A proline set within a helix lay at the heart of this site on the target, a bacterial four helix bundle protein. The binder was a nanobody. The structures and binding effects described here may be plausible, but all were computed and none was measured.

Target sequence: MKFEDLDVWKRSARLSADIYKALINLKDYGFKDQITRSGLSIPSNIAEGMERESPKECINFLSYAKGSCGELRTQVYIGMDIGYINEQSGKLWINETREISAMLVGLEPISVGHVHMVRALPTGLLGHV

Starting nanobody: QVQLVESGGGLVQAGGSLRLSCAASGFTSRVLALAWYRQAPGKEREWVAAIIIGLPATRYADSVKGRFTISRDNAKNTVYLQMNSLKPEDTAVYYCNVVAPRPGPGTVDYWGQGTQVTVSA

Backbone model:
């Protein structure tokens, strides 16, 4: 099975492209570089995992892709709060990172008590900036 | 406690078929991958086939593509390796492998005891 046939690869590749297109005119190049790099690493790590021979190596790369989903989702929340990402696009992308993350294997749940970040993101940070 | 028990190995003539089974028990969480490895005498253990759970995806070593099929019966917690068009080069001990999450970060491998497959010319 080629990685191009995987739903998780197709969806993550589209998400990455959508972020590039949406932020093409953004002049904060630091934020733009970070968020597009996070978006690119999801499909890139999926593809690399699928090219690895051993199942354990494949799982390791899928785990990296899942980590990039969390990184990207964080950057989308921040981008919404600072006005770089509109609410409609931001909500769609957050949901997509969650769905892609659920398809991926090999990640530990985030067990650090900063579920905490969830409280800070939905209302406090976004609503008061 | 996790247990993997392989069965279905044996002696078969070249061109023949065998079906290996691996009964898995004792897992408390979702597994990440199911795999078969093999080890011929004097050689290192090599990967043969895998199911990556969640994607899902099946994957095969080049030496067995088109001849071997990995499958899973979710209801029985059993993974299979259907081996067709067997060659003397397929002679090895075949091991079931399960990749599972640890309570902390990372993964853990579980291995069965192995089942012998011998393919005569």
């Amino acid at each position: 099975m080629k990685f191009e046939d995987l739903d998780v690869w197709k969806r993550s590749a589209r998400l990455s492209a959508d972020i590039y297109k949406a932020l093409i005119n953004l002049k904060d190049y630091g934020f733009k570089d970070q968020i597009t790099r996070s978006g690119l690493s999801i499909p890139s790590n999926i593809a690399e995992g699928m090219e690895r021979e051993s199942p354990k190596e494949c799982i390791n790369f899928l785990s990296y892709a899942k980590g990039s989903c969390g990184e990207l989702r964080t950057q989308v929340y921040i981008g919404m709060d600072i006005g770089y990402i509109n609410e409609q696009s931001g909500k769609l992308w957050i949901n997509e990172t969650r769905e892609i993350s659920a398809m991926l294997v090999g990640l530990e749940p985030i067990s650090v008590g900063h579920v905490h970040m969830v409280r800070a993101l939905p209302t406090g940070l976004l609503g008061h900036v | 406690q996790v247990q993997l028990v392989e069965s279905g190995g044996g002696l078969v003539q070249a061109g023949g078929s065998l079906r290996l089974s691996c009964a898995a028990s004792g897992f408390t969480s979702r597994v990440l991958a199911l795999a078969w490895y093999r080890q011929a005498p004097g050689k290192e253990r090599e990967w043969v086939a895998a199911i990556i759970i969640g994607l899902p995806a099946t994957r095969y070593a080049d030496s067995v593509k088109g001849r071997f099929t990995i499958s899973r019966d979710n209801a029985k917690n059993t993974v299979y390796l259907q081996m067709n068009s067997l060659k003397p080069e397929d002679t090895a001990v075949y091991y079931c492998n399960v990749v599972a999450p640890r309570p902390g970060p990372g993964t853990v491998d579980y291995w069965g005891q192995g089942t012998q497959v011998t393919v005569s010319a």

Numbering runs sequentially along each chain and follows no antibody scheme. At the start, the binder's framework Trp47 and CDR2 residues Ala50 and Ile52 surrounded that proline, target Pro55. In CDR1, Leu32 and Ala33 rested on target Ile59. In CDR2, Leu55 met target Leu62, while Ala57 and Arg59 met target Met50. Asp109 of CDR3 formed a salt bridge with target Lys56. Each trial mutated the best design so far and was compared with it.

## Trial 1: L32M and R59D

Binder Leu32 had packed against target Ile59 and Gly106, while Arg59 had hydrogen bonded to the backbone of target Met50, Arg52 and Glu53. Computed binding went down with these mutations. The pose shifted, Met32 kept only target Ile59, Asp59 bonded instead to the backbone of target Met1, and the Asp109 salt bridge was lost. A short acid probably could not replace arginine as a hydrogen bond donor, although L32M may also have contributed.

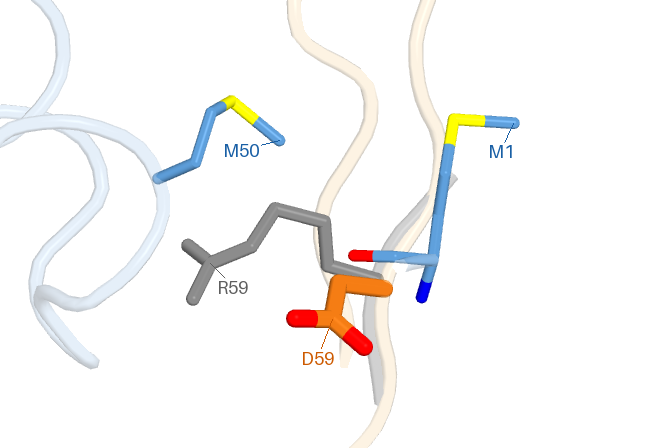
R59D near target Met1 and Met50, with the old side chain gray, the new one orange and target residues blue. Only one of the repeated predictions is pictured each time, with dashes for its possible hydrogen bonds; some don't hold up in repeat predictions, and the text doesn't count them.

## Trial 2: I52W

Binder Ile52, in CDR2, had lain against target Pro55 and Cys58. Tryptophan was predicted to diminish binding. The variant could not be placed reliably on the target, perhaps because the indole ring was too large for the space.

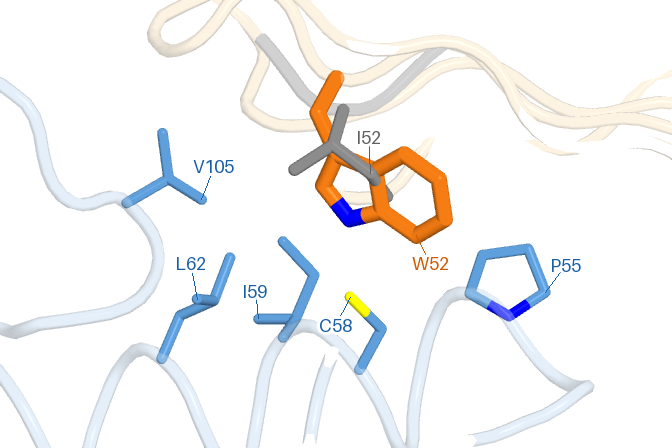
I52W with target Pro55, Cys58, Ile59, Leu62 and Val105.

## Trial 3: P105S

Binder Pro105, in CDR3, had made no lasting contact with the target. Predicted affinity was essentially unchanged, and the mutation was not kept. Serine also stayed clear of the target, suggesting that this position mattered little to the interface.

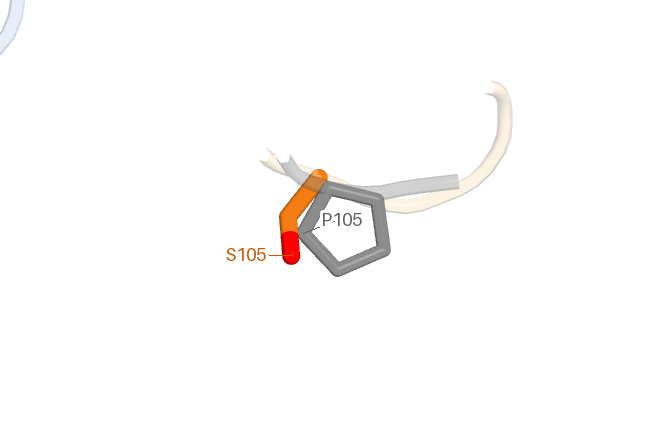
P105S, with no target residue close enough to be drawn.

## Trial 4: G54M and T107Q

Binder Gly54 in CDR2 had grazed target Met103 and Val105, and Thr107 in CDR3 had grazed target Lys56 and Ile59. Computed binding held steady, so neither mutation was retained. In a shifted pose, Met54 packed against target Ile59, Leu62, Leu104 and Val105, while Gln107 lay along target Lys56 and Ile59 and hydrogen bonded to Asn60. Why these added contacts brought no benefit was unclear.

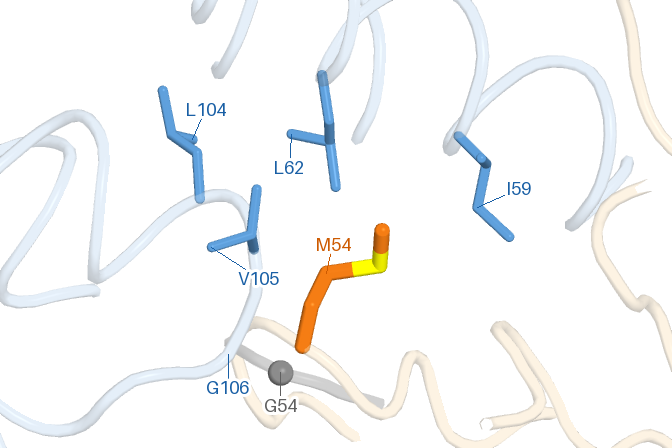
G54M with target Ile59, Leu62, Leu104, Val105 and Gly106.

## Trial 5: R59H and D109S

Binder Arg59 had bonded to the target backbone at Met50, Arg52 and Glu53, and Asp109 had paired with target Lys56. Predicted affinity decreased sharply. No dependable binding arrangement emerged. Losing both polar anchors was a plausible cause, but their separate shares could not be judged.

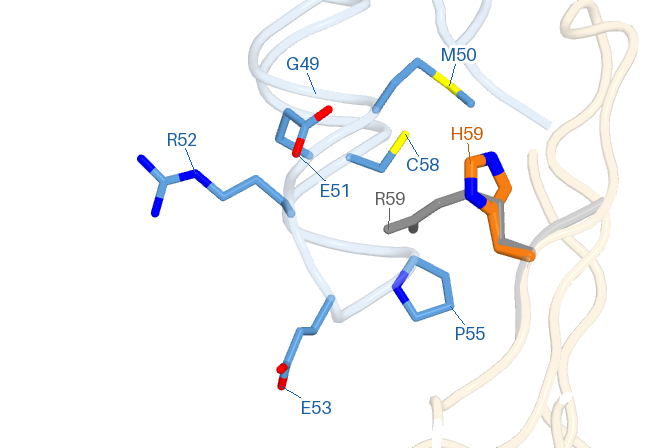
R59H with target Met50, Arg52, Glu53 and neighboring residues.

## Trial 6: L55Y and P56N

In CDR2, binder Leu55 had packed against target Leu62, and Pro56 had only brushed target Met1 and Leu6. Together, the mutations were predicted to diminish binding greatly. The nanobody's position became uncertain. Tyrosine may have crowded the hydrophobic contact, or removing proline may have loosened the loop.

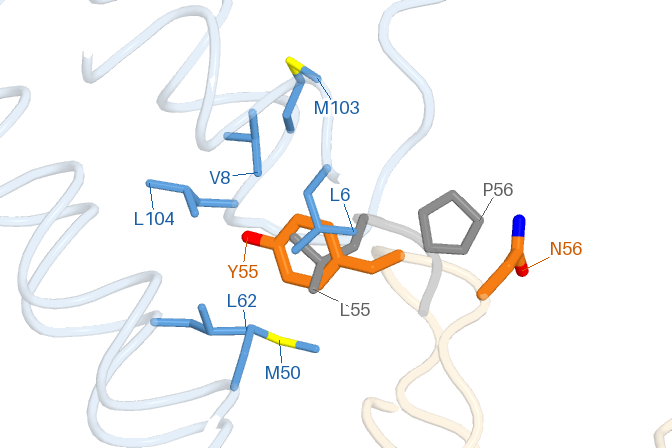
L55Y and P56N with target Leu6, Val8, Met50, Leu62, Met103 and Leu104.

## Trial 7: V99I

Binder Val99, in CDR3, had lacked a consistent target contact. Isoleucine was predicted to boost binding, and this variant became the best design so far. Ile99 reached target Pro55 and Lys56. As the pose adjusted, binder Arg30 met target Leu107, Leu32 met target Val105, and Leu55 met target Leu6. The extra carbon probably closed a small gap beside the proline ring and the nonpolar stem of the lysine.

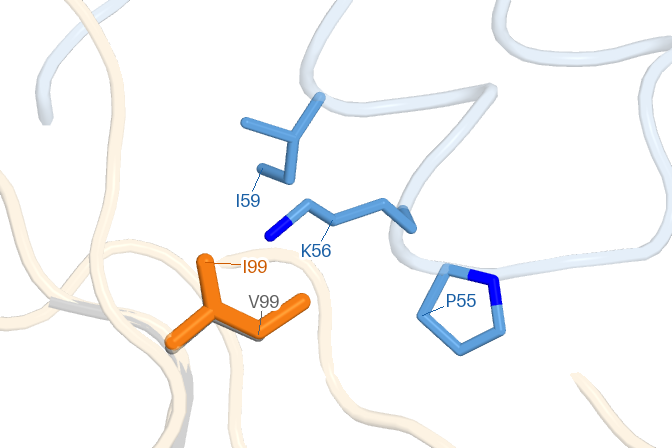
V99I with target Pro55, Lys56 and Ile59.

## Trial 8: R59Y

Binder Arg59 had packed against target Met50 and bonded to the backbone of Met50 and Arg52. With tyrosine there, computed binding went down steeply. No convincing pose was found. This single mutation pointed to the arginine itself, whose flexible chain and guanidinium group can reach several backbone carbonyls in a way a rigid phenol cannot.

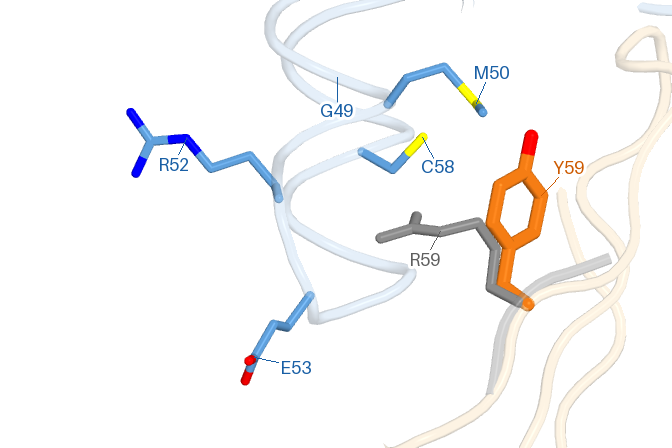
R59Y with target Gly49, Met50, Arg52, Glu53 and Cys58.

## Trial 9: L55Y

Binder Leu55 had touched both Leu6 and Leu62 of the target. Predicted affinity decreased greatly. Tyr55 retained only Leu62, and the nanobody shifted. Binder Pro56 gained target Met1 and Leu6, but Leu32, Ala33 and Ala57 lost target Val105, Ile59 and Met50, respectively. The larger ring seemed to disturb packing well beyond its own position, and could have been enough to explain trial 6.

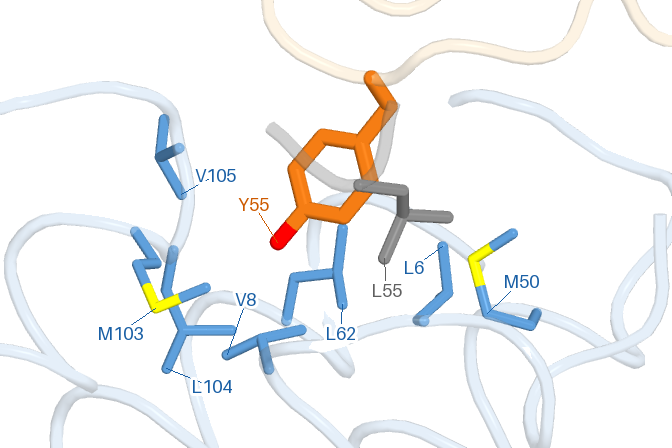
L55Y with target Leu6, Met50, Leu62 and neighboring residues.

## Trial 10: R30A

Binder Arg30, in CDR1, had rested against target Leu107, Ala120, Leu121 and His128. Computed binding stayed about level, and arginine was retained. The pose moved, and Ala30 had no persistent contact. The arginine's packing against this outlying part of the target apparently contributed little.

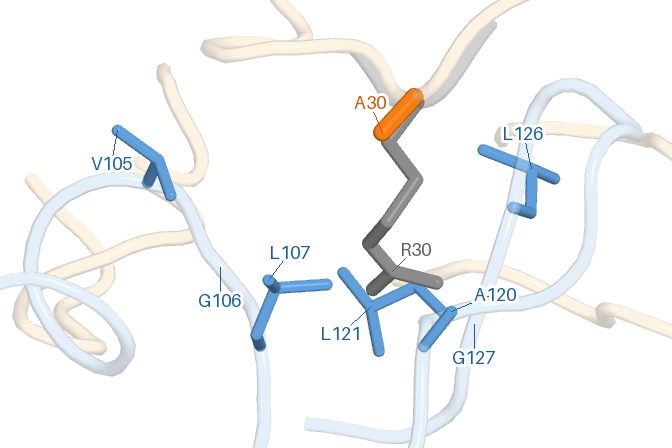
R30A with target Leu107, Ala120, Leu121 and neighboring residues.

## Trial 11: P56R

Binder Pro56 had made only glancing contact with target Met1 and Leu6. Predicted affinity increased, and the mutation was carried forward alongside V99I. Arg56 hydrogen bonded to the backbone of target Met103 and Leu107 and packed against Gly106, although binder Leu32 lost target Val105. Carbonyls where a helix gives way to a loop often lack partners, which may explain why a long, positively charged donor suited this spot.

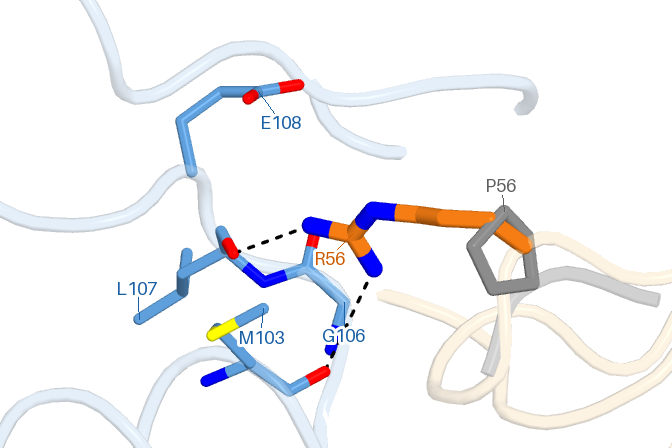
P56R with target Met103, Gly106, Leu107 and Glu108.

## Trial 12: A35I

Binder Ala35, in CDR1, had scarcely reached target Pro55. The mutation left computed binding much as it was and was set aside. Ile35 packed against the proline and binder Leu32 regained target Val105, but Ile99 lost its own contact with the proline. The isoleucines may have competed for the same surface.

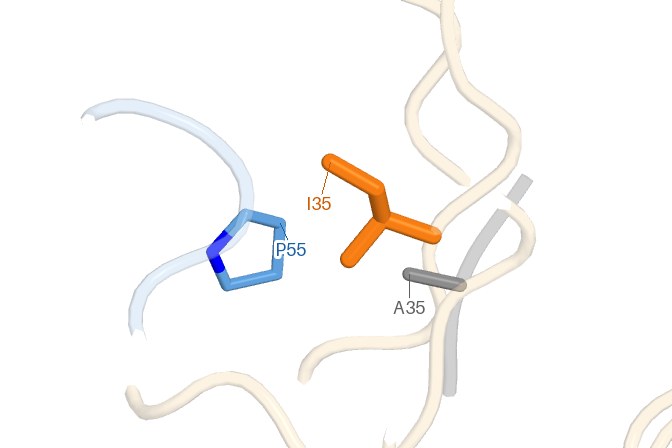
A35I with target Pro55.

## Trial 13: S29K and L55G

Binder Ser29, in CDR1, had skimmed target Leu126, while Leu55 had packed against target Leu6 and Leu62. Computed binding went down by a wide margin. Lys29 only brushed target Pro109, and Gly55 held no contact. In the altered pose, binder Arg56 also lost target Met103 and Gly106. Removing the leucine side chain was the likelier cause, though it was not tested alone.

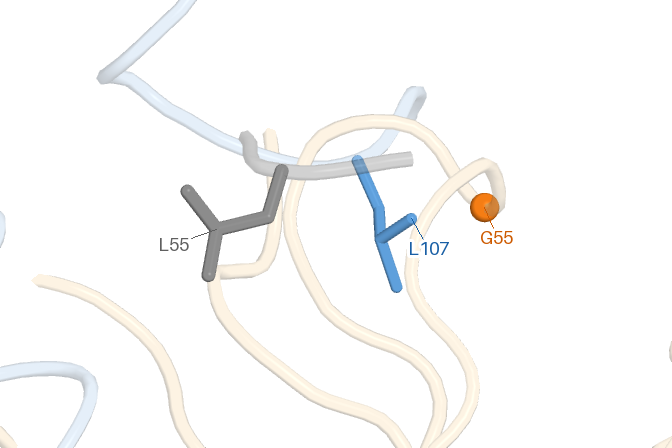
L55G with target Leu107.

## Trial 14: A50S and T58L

In CDR2, binder Ala50 had packed against target Pro55, whereas Thr58 had no regular contact. The pair was predicted to boost binding, and both joined the best design so far. Ser50 still touched the proline, and Leu58 remained off the interface. Nearby, binder Arg59 gained packing and a backbone hydrogen bond with target Glu53. The benefit may have come from better positioning of that arginine, but neither mutation could be credited individually.

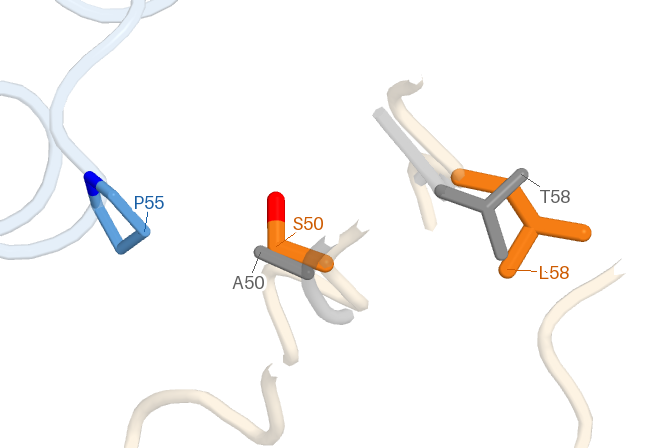
A50S and T58L with target Pro55.

## Trial 15: L34Y and L55G

Binder Leu34, in CDR1, had contacted target Leu125, and Leu55 had nestled among target Leu6, Met50 and Leu62. A large decrease in predicted affinity followed. Neither new residue kept a stable contact, the pose shifted, and binder Ala33 lost target Ile59. As in trial 13, binder Arg56 lost target Met103 and Gly106, suggesting that Leu55 helped hold its neighbor in place. A cost from L34Y could not be excluded.

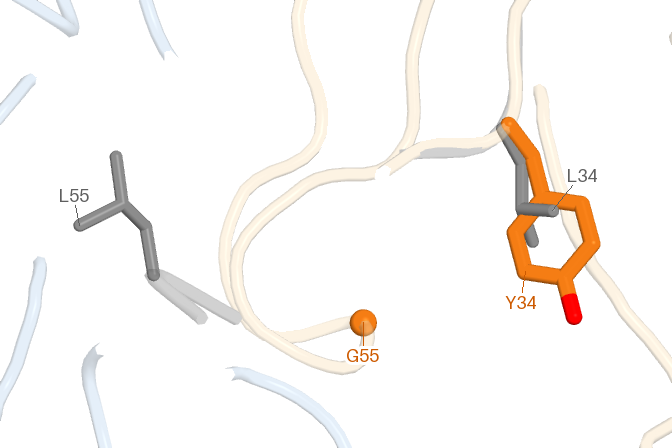
L55G and L34Y, with no target residue close enough to be drawn.

## Trial 16: I99T

Binder Ile99 had packed against target Pro55 and Lys56. Threonine was predicted to diminish binding. Thr99 touched target Ile59 instead, and new contacts from binder Asn74 and Asn77 to target Gly124 and Leu126 did not compensate. Like the original valine, threonine was probably too short to fill the gap, and its hydroxyl was less suited to a nonpolar surface.

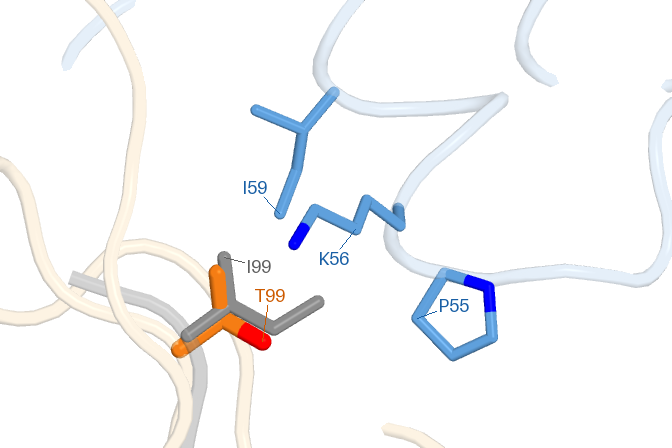
I99T with target Pro55, Lys56 and Ile59.

## Trial 17: L55E and R59H

Binder Leu55 had contacted target Leu6, Met50 and Leu62. Binder Arg59 had packed against target Met50, Glu53 and Cys58 and bonded to the backbone of Arg52 and Glu53. Computed binding went down markedly. The complex could not be modelled with confidence. Either a charge in the hydrophobic patch or the shorter reach of histidine could have been responsible.

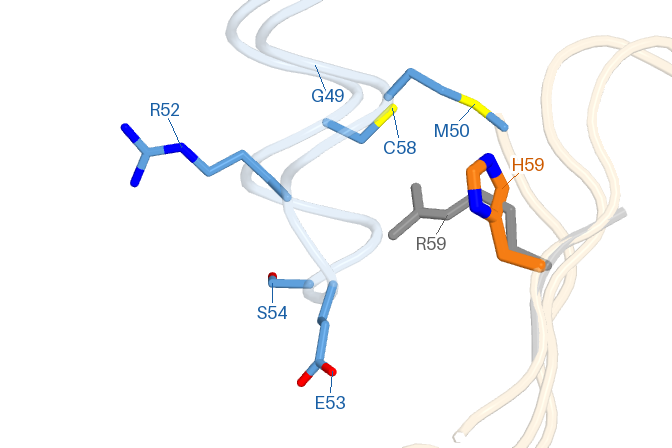
R59H with target Met50, Arg52, Glu53, Cys58 and neighboring residues.

## The final design

The best design overall came from trial 14 and carried A50S, P56R, T58L and V99I. Its predicted affinity increased greatly over the start, and its interface was modelled with confidence.

Final nanobody: QVQLVESGGGLVQAGGSLRLSCAASGFTSRVLALAWYRQAPGKEREWVASIIIGLRALRYADSVKGRFTISRDNAKNTVYLQMNSLKPEDTAVYYCNVIAPRPGPGTVDYWGQGTQVTVSA

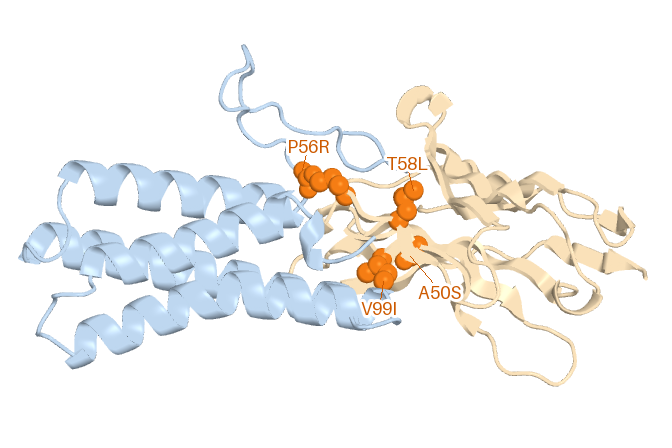
The final complex, with the target pale blue, the binder pale orange and side chains that differ from the start as orange spheres.

The predictions favored a close, largely nonpolar fit around target Pro55, supplied by binder Trp47, Ser50, Ile52 and Ile99. Isoleucine outperformed valine and threonine at binder position 99, and tryptophan at position 52. The target patch of Leu6, Met50 and Leu62 favored leucine at binder position 55. Tyrosine fared poorly there, as did glycine and glutamate in paired mutations.

On the polar side, the predictions favored arginines that could reach the target backbone: binder Arg59 at Arg52 and Glu53, and binder Arg56 at Met103 and Leu107. Every variant that replaced Arg59 lost computed binding. The salt bridge from binder Asp109 to target Lys56 remained in the final design, but was never tested alone, and Ser50 and Leu58 were supported only as a pair. Binder positions 30 and 105 tolerated change, while larger residues at 35, 54 and 107 brought no gain. Overall, the predictions favored keeping the leucine and both CDR2 arginines, filling small gaps with modest aliphatic side chains, and avoiding new aromatic rings at binder positions 52, 55 and 59.